The starting design is a 65-residue, three-helix minibinder set against a DcrB-related protein from Erwiniaceae.

Target: MDYHFNQGALTLFPGDWQDCSLHILRDKRSGLSVVISQAELSPEASLQDALTQQWQAVKESARILTQSPFTARSVGANHDIEAIEVETQFDQSGQLLWQKQLAVKLYDPARLMVFTLSAQQAFTAEQTEQWQHLSHSVVLKHASQG

Starting design: GKSKKEILEDLGRGLERVARKKKERGEKFNPVLAEANYNIVKEAAKEATPAEVIIYSLAVIQANA

Predicted structure:
Amino acid sequence: MDYHFNQGALTLFPGDWQDCSLHILRDKRSGLSVVISQAELSPEASLQDALTQQWQAVKESARILTQSPFTARSVGANHDIEAIEVETQFDQSGQLLWQKQLAVKLYDPARLMVFTLSAQQAFTAEQTEQWQHLSHSVVLKHASQG
Amino acid sequence: GKSKKEILEDLGRGLERVARKKKERGEKFNPVLAEANYNIVKEAAKEATPAEVIIYSLAVIQANA
Repeated sequence: MDYHFNQGALTLFPGDWQDCSLHILRDKRSGLSVVISQAELSPEASLQDALTQQWQAVKESARILTQSPFTARSVGANHDIEAIEVETQFDQSGQLLWQKQLAVKLYDPARLMVFTLSAQQAFTAEQTEQWQHLSHSVVLKHASQG
Repeated sequence: GKSKKEILEDLGRGLERVARKKKERGEKFNPVLAEANYNIVKEAAKEATPAEVIIYSLAVIQANA
């Protein structure tokens, strides 16, 4: 099985391999973080249902102050990746956090991939524009979802 | 605010809660994934602020839910 990582790829010997990777990107200058995560997804599950279930668990760990509707979007360089966007403000033990999140469905096997931009202050107009550019820069290997 | 150590302890408890809730629903919980995610946050915490560790912790709770 070919496995692709940030600097390249390798071939795994036969096995029941599961990708447990989590990517954490920090910008010390702005204080922004981008987290890229994956979760298992049943082949018939919708992005909306999967994300709803995830957020039920998150609200047991944090107090949601505001959350936007889950909004369907087409993203990527060719606007052909179907995605759901959500924006959340929450309070964790007195720490206010602002978050923009983009969720996409991967295939073969079905997986949920989530891109999360987080800040400790309300996003500026420039940061909101940067998020839009990030969402349209997404390229998925081996398949277009749209 | 909480220290980074306290936030990591909260993450551990949060993952245990997710595991319990999944068991109650008859769903599988992947303890290998959860442990790997926890350790990534713990390592990132060495250079991160407490607010950043909270951010990473919530992303891990979400991913394992």

Every structure and binding outcome here comes from computation, not experiment. Binder helix 3 makes most of the contacts, lying across the target's strands and against the helix bearing target Q54 and V58. Helix 2 meets target C20, L22 and I24, while helix 1 reaches target E60. Each design is built on the best so far, the incumbent, and compared with it.

Q62H is predicted to be strongly unfavorable for binding. On helix 3, Q62 hydrogen-bonds to target Q54 and Q101. Histidine keeps the link to Q54 but misses Q101, suggesting that its ring cannot bridge them as the flexible amide does.

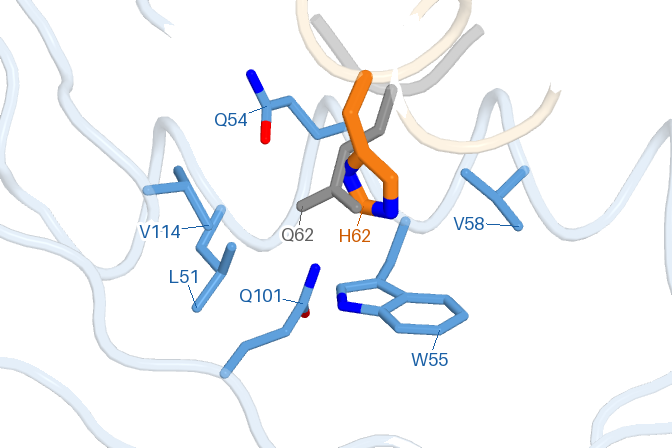
Q62H near target Q54, V58 and Q101, with the old side chain gray, the new one orange and target residues blue. Dashes in these pictures mark polar contacts in a single prediction; a bond that most other predictions lack is treated as absent in the text.

A65E is likely, relative to the incumbent, detrimental to predicted binding. The binder's last residue gains a hydrogen bond to target Q53, but binder E27 loses its own, and binder R17 loses its polar links to target E60 and S61. These losses may outweigh the gain.

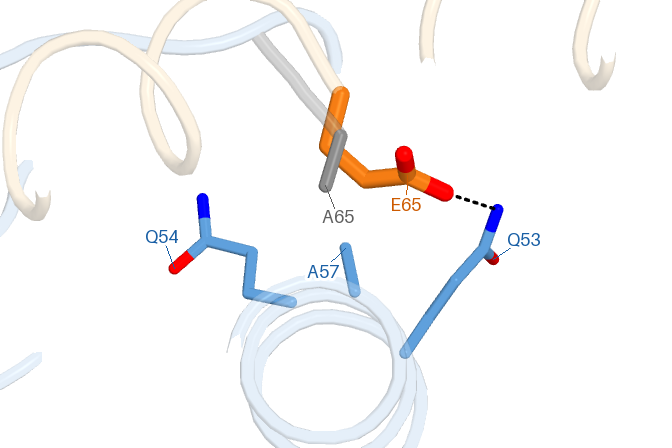
A65E beside target Q53, Q54 and A57.

It seems that R17Y/Q62S, placed in the incumbent, is unfavorable to modelled binding. Tyrosine on helix 1 gives up the salt bridge to target E60 and the hydrogen bond to S61, while serine falls short of target V58 and Q101. Either mutation could be responsible.

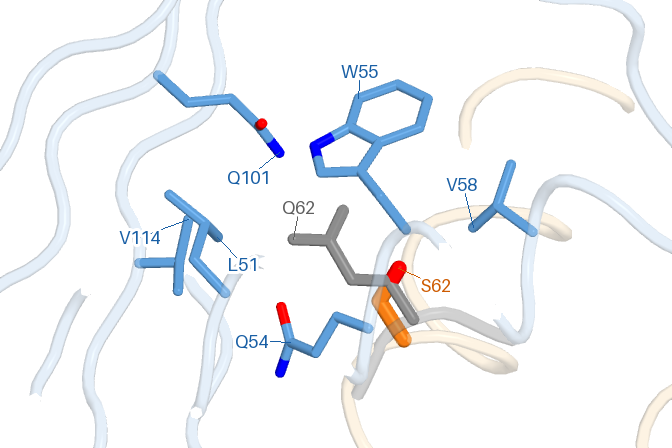
Q62S with target Q54, V58 and Q101.

L58F/A59S is computed to be favorable for binding. On helix 3, phenylalanine keeps leucine's contact with target F90 and trades target S61 and A62 for W55, V58, Q92 and Q99. Serine rests on target V35, as alanine did. Aromatic packing may help, but the two effects are not separated. Both mutations enter the incumbent.

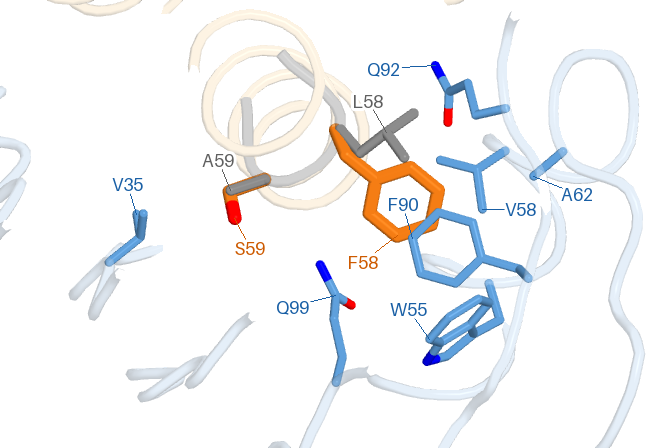
L58F/A59S among target V35, W55, V58 and F90.

N30Y/E47F/A65Q is expected to be highly detrimental to binding. Tyrosine removes the hydrogen bonds from binder loop residue N30 to target Q18 and E40. F47 lies against target R26 without the former backbone hydrogen bond, and Q65 shifts from target Q54 to A57. The lost polar contacts are a plausible cause.

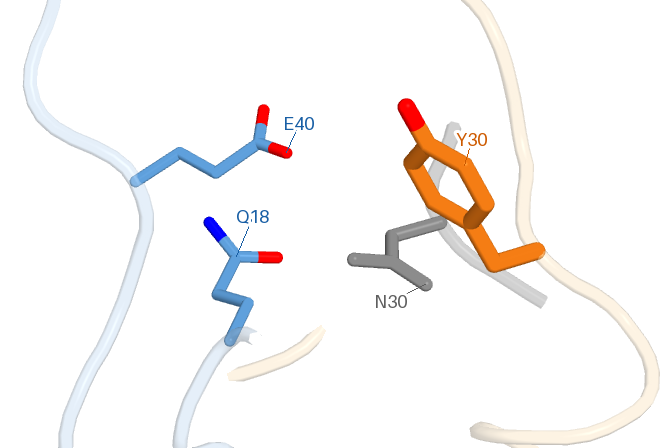
N30Y beside target Q18 and E40.

It seems that L33Y/I40L/Q62Y is very unfavorable to predicted binding. On helix 2, Y33 adds a hydrogen bond to the backbone of target Q38, and L40 reaches target I24. Y62 bonds to target Q54 and Q101 and spreads onto L51, W55 and V114. Although binder N30 loses target E40, the contacts do not explain so large a decline.

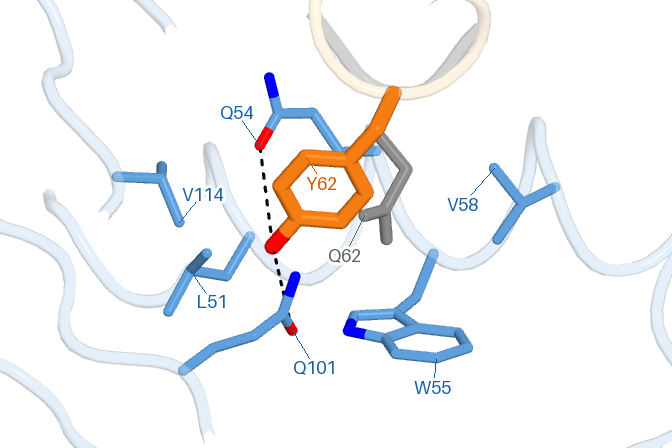
Q62Y among target L51, Q54, W55, Q101 and V114.

F58W is predicted to be strongly unfavorable for binding. Tryptophan retains most of phenylalanine's neighbors, exchanging target Q99 for A62, while binder R17 loses its salt bridge. The larger ring may be hard to accommodate without shifting the binder.

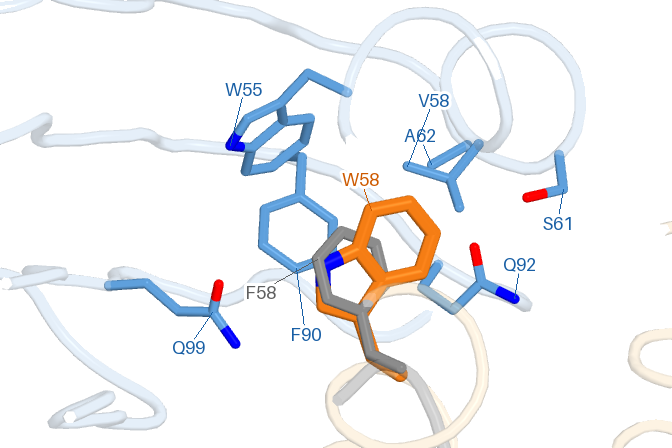
F58W with target W55, A62, F90 and Q99.

R25E/V41R is likely, relative to the incumbent, highly detrimental to modelled binding. R25 on helix 1 only grazes target Q53, as V41 on helix 2 does target L22. The mutant cannot be placed reliably on the target, so its contacts are unknown. The altered charges might disturb the binder's own fold.

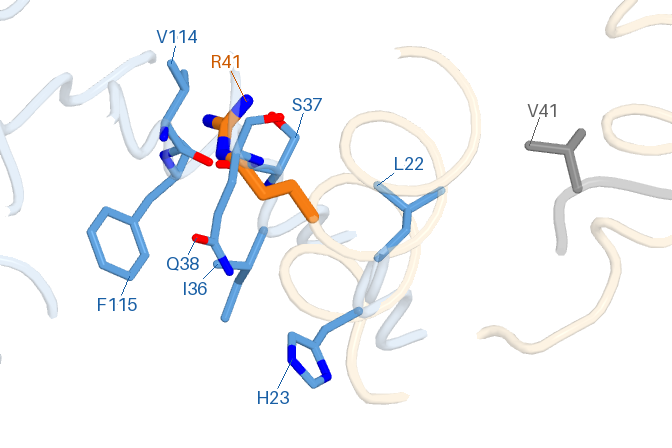
V41R, laid onto the incumbent's pose, near target L22, S37 and Q38.

It seems that A51N/F58W is very unfavorable to computed binding. N51 on helix 3 adds hydrogen bonds to target Q95 and Q120, but W58 again loses target Q99, and binder Y56 lets go of target R26. Since F58W alone fares badly, asparagine need not be at fault, though it provides no rescue.

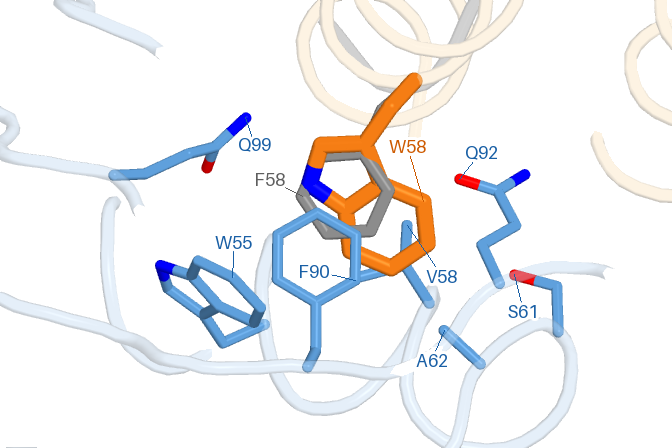
F58W among target W55, V58, F90 and Q92.

L33K is predicted to be favorable for binding. On helix 2, lysine preserves the contact with target C20 and adds a hydrogen bond to the backbone of target Q38. A long aliphatic stem with a donor at its tip appears to suit this spot, even though binder N30 loses target E40. K33 is carried forward.

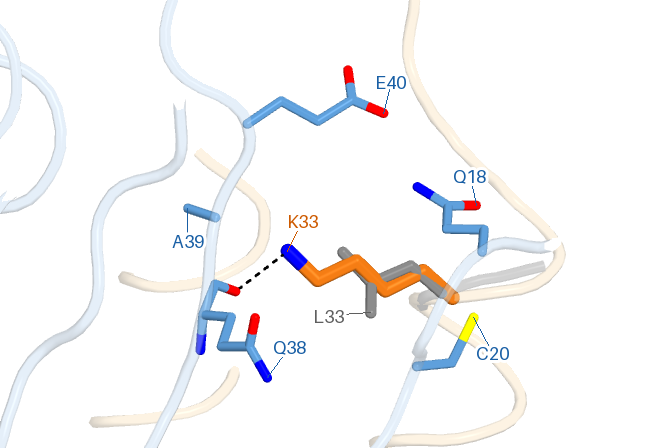
L33K beside target C20, Q38 and E40.

I55E/Y56F/F58L is likely, relative to the incumbent, beneficial for predicted binding. E55 still lies on target L97 and S118 and now hydrogen-bonds to target S33 and Q120. F56 gives up a hydrogen bond to target R26 but touches V35, while L58 keeps only target F90. Satisfying the polar groups around E55 may outweigh the reduced packing, although no mutation is isolated. All three join the incumbent.

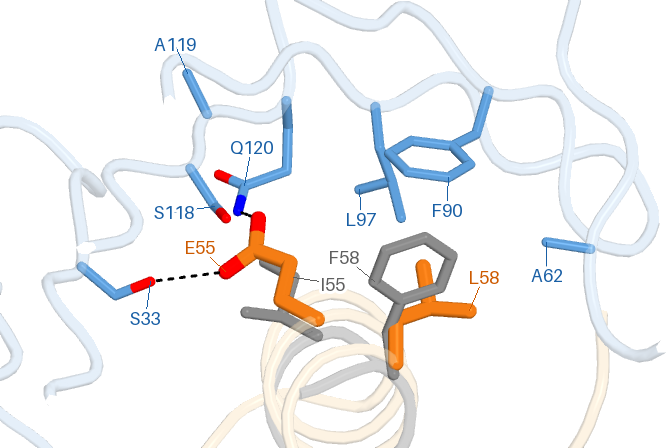
F58L and I55E with target S33, F90, L97, S118 and Q120.

It seems that A36L/I54A/E55D is unfavorable to modelled binding. L36 on helix 2 settles against target C20, but A54 on helix 3 no longer reaches target L97. The shorter D55 keeps target S33 and swaps its bond to Q120 for bonds to Q99 and S118. Reduced reach at either helix 3 position could be the cost.

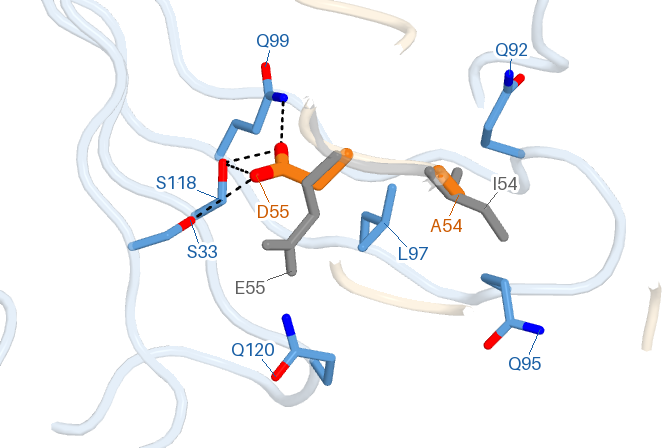
E55D and I54A near target S33, L97, Q99 and Q120.

N30D/N37Q is computed to be unfavorable for binding. D30 still hydrogen-bonds to target Q18, and Q37 on helix 2 still bonds to the backbone of target C20. Aspartate, however, brings a negative charge close to target E40, so repulsion is a reasonable suspect.

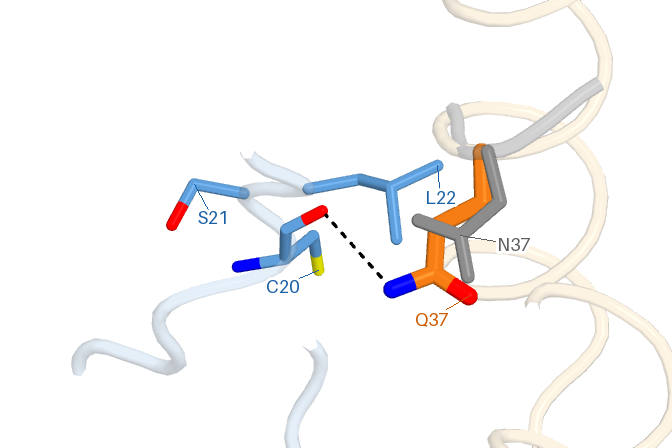
N37Q beside target C20, S21 and L22.

K21R/E55K/L58I is expected to be detrimental to binding. R21 on helix 1 gains a salt bridge to target E60, K55 keeps glutamate's partners and adds bonds to the target backbone, and I58 adds target V58 and Q92. Elsewhere, binder F56 loses target V35, and binder R17 and Q62 each lose a hydrogen bond. This mixed picture offers no clear cause.

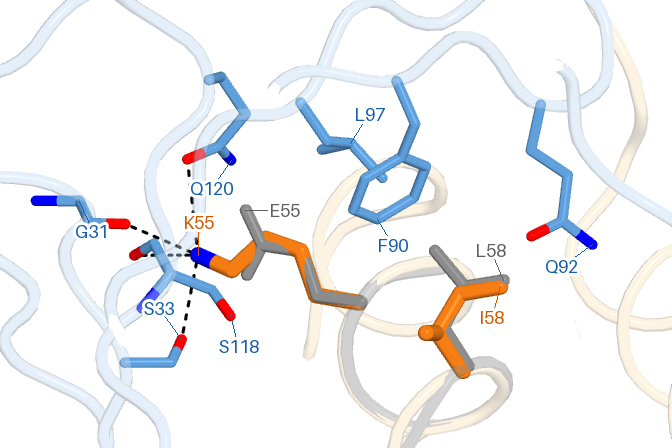
E55K and L58I with target G31, S33, F90, S118 and Q120.

It seems that E47A/E52R, placed in the incumbent, is very unfavorable to predicted binding. Both glutamates engage target R26, E47 from helix 2 through a backbone hydrogen bond and E52 from helix 3 through a salt bridge. A47 makes no lasting contact, and R52, though it bonds to the backbone of target G31, sets a positive charge beside R26. Attraction has probably become repulsion.

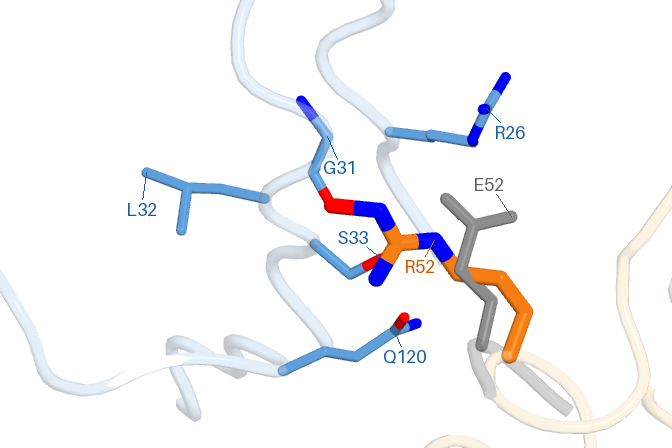
E52R near target R26, G31 and S33.

K21I/I54F is predicted to be neutral for binding. K21 only brushes target E60, so isoleucine has little to lose. F54 keeps target Q92 and L97 and exchanges Q95 for A62, apparently an even trade. The incumbent stays.

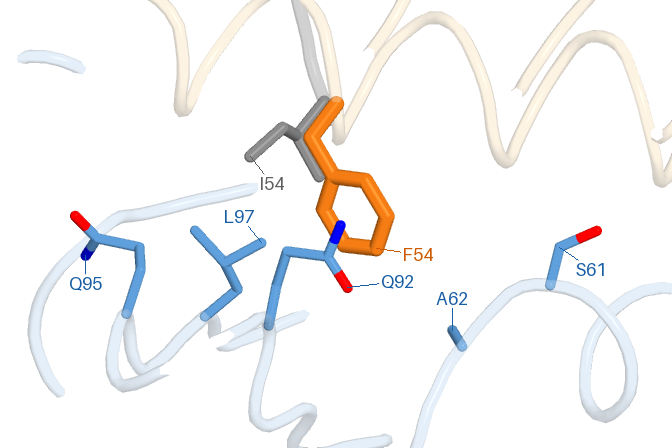
I54F among target A62, Q92, Q95 and L97.

A36L/A48M/F56Y is likely, relative to the incumbent, detrimental to computed binding. L36 meets target C20, but loop residue M48 loses alanine's contact with target R26. Y56 also leaves R26 and hydrogen-bonds to target S33, while binder E55 loses that bond. The hydroxyl may be competing with glutamate for the same partner.

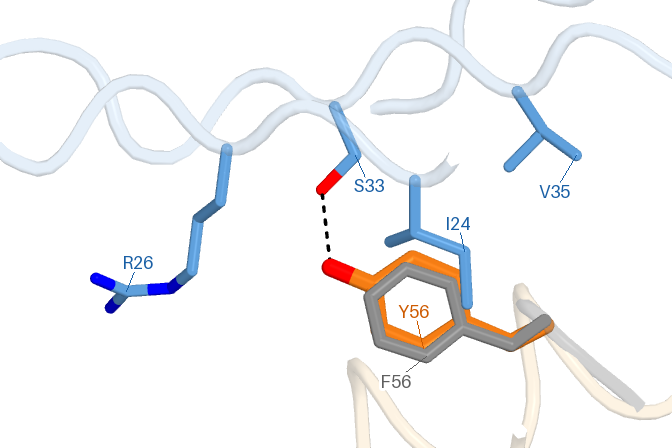
F56Y with target I24, R26, S33 and V35.

The best design overall carries L33K/I55E/Y56F/A59S, with position 58 back at leucine. It is predicted to bind far better than the start, and its interface is modelled with confidence.

Final design: GKSKKEILEDLGRGLERVARKKKERGEKFNPVKAEANYNIVKEAAKEATPAEVIEFSLSVIQANA

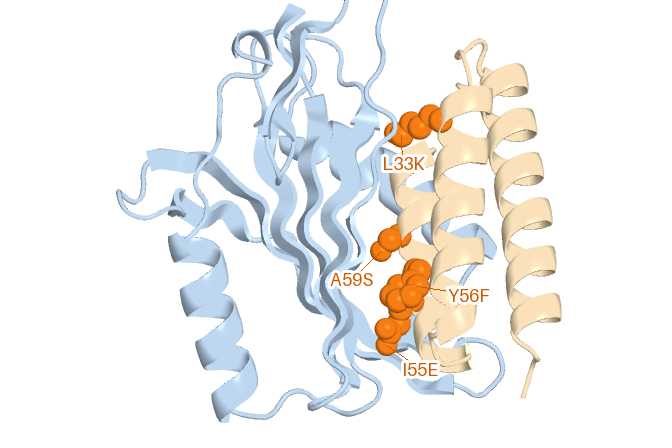
The final complex, with the target pale blue, the binder pale orange and side chains that differ from the start as orange spheres.

Against this target, the predictions favor an interface carried by binder helix 3 that combines moderate hydrophobic bulk with well-placed polar groups. Glutamine is preferred at 62, linking target Q54 and Q101, and designs with histidine, serine or tyrosine there all fall behind. The best combination has glutamate at 55 for target S33 and Q120, phenylalanine at 56 over target I24 and V35, and a small serine at 59. Leucine and phenylalanine at 58 both appear in improved designs, and position 54 seems to want a hydrophobic side chain long enough to reach target L97.

Around that core, the predictions favor lysine at binder position 33, a neutral amide at 30 beside target E40, and glutamates at 47 and 52 facing target R26. They argue against tryptophan at 58, the R25E/V41R pair, and like charges near target R26 or E40. They also give no reason to pursue extra contacts for their own sake, since several designs add contacts and still fare worse.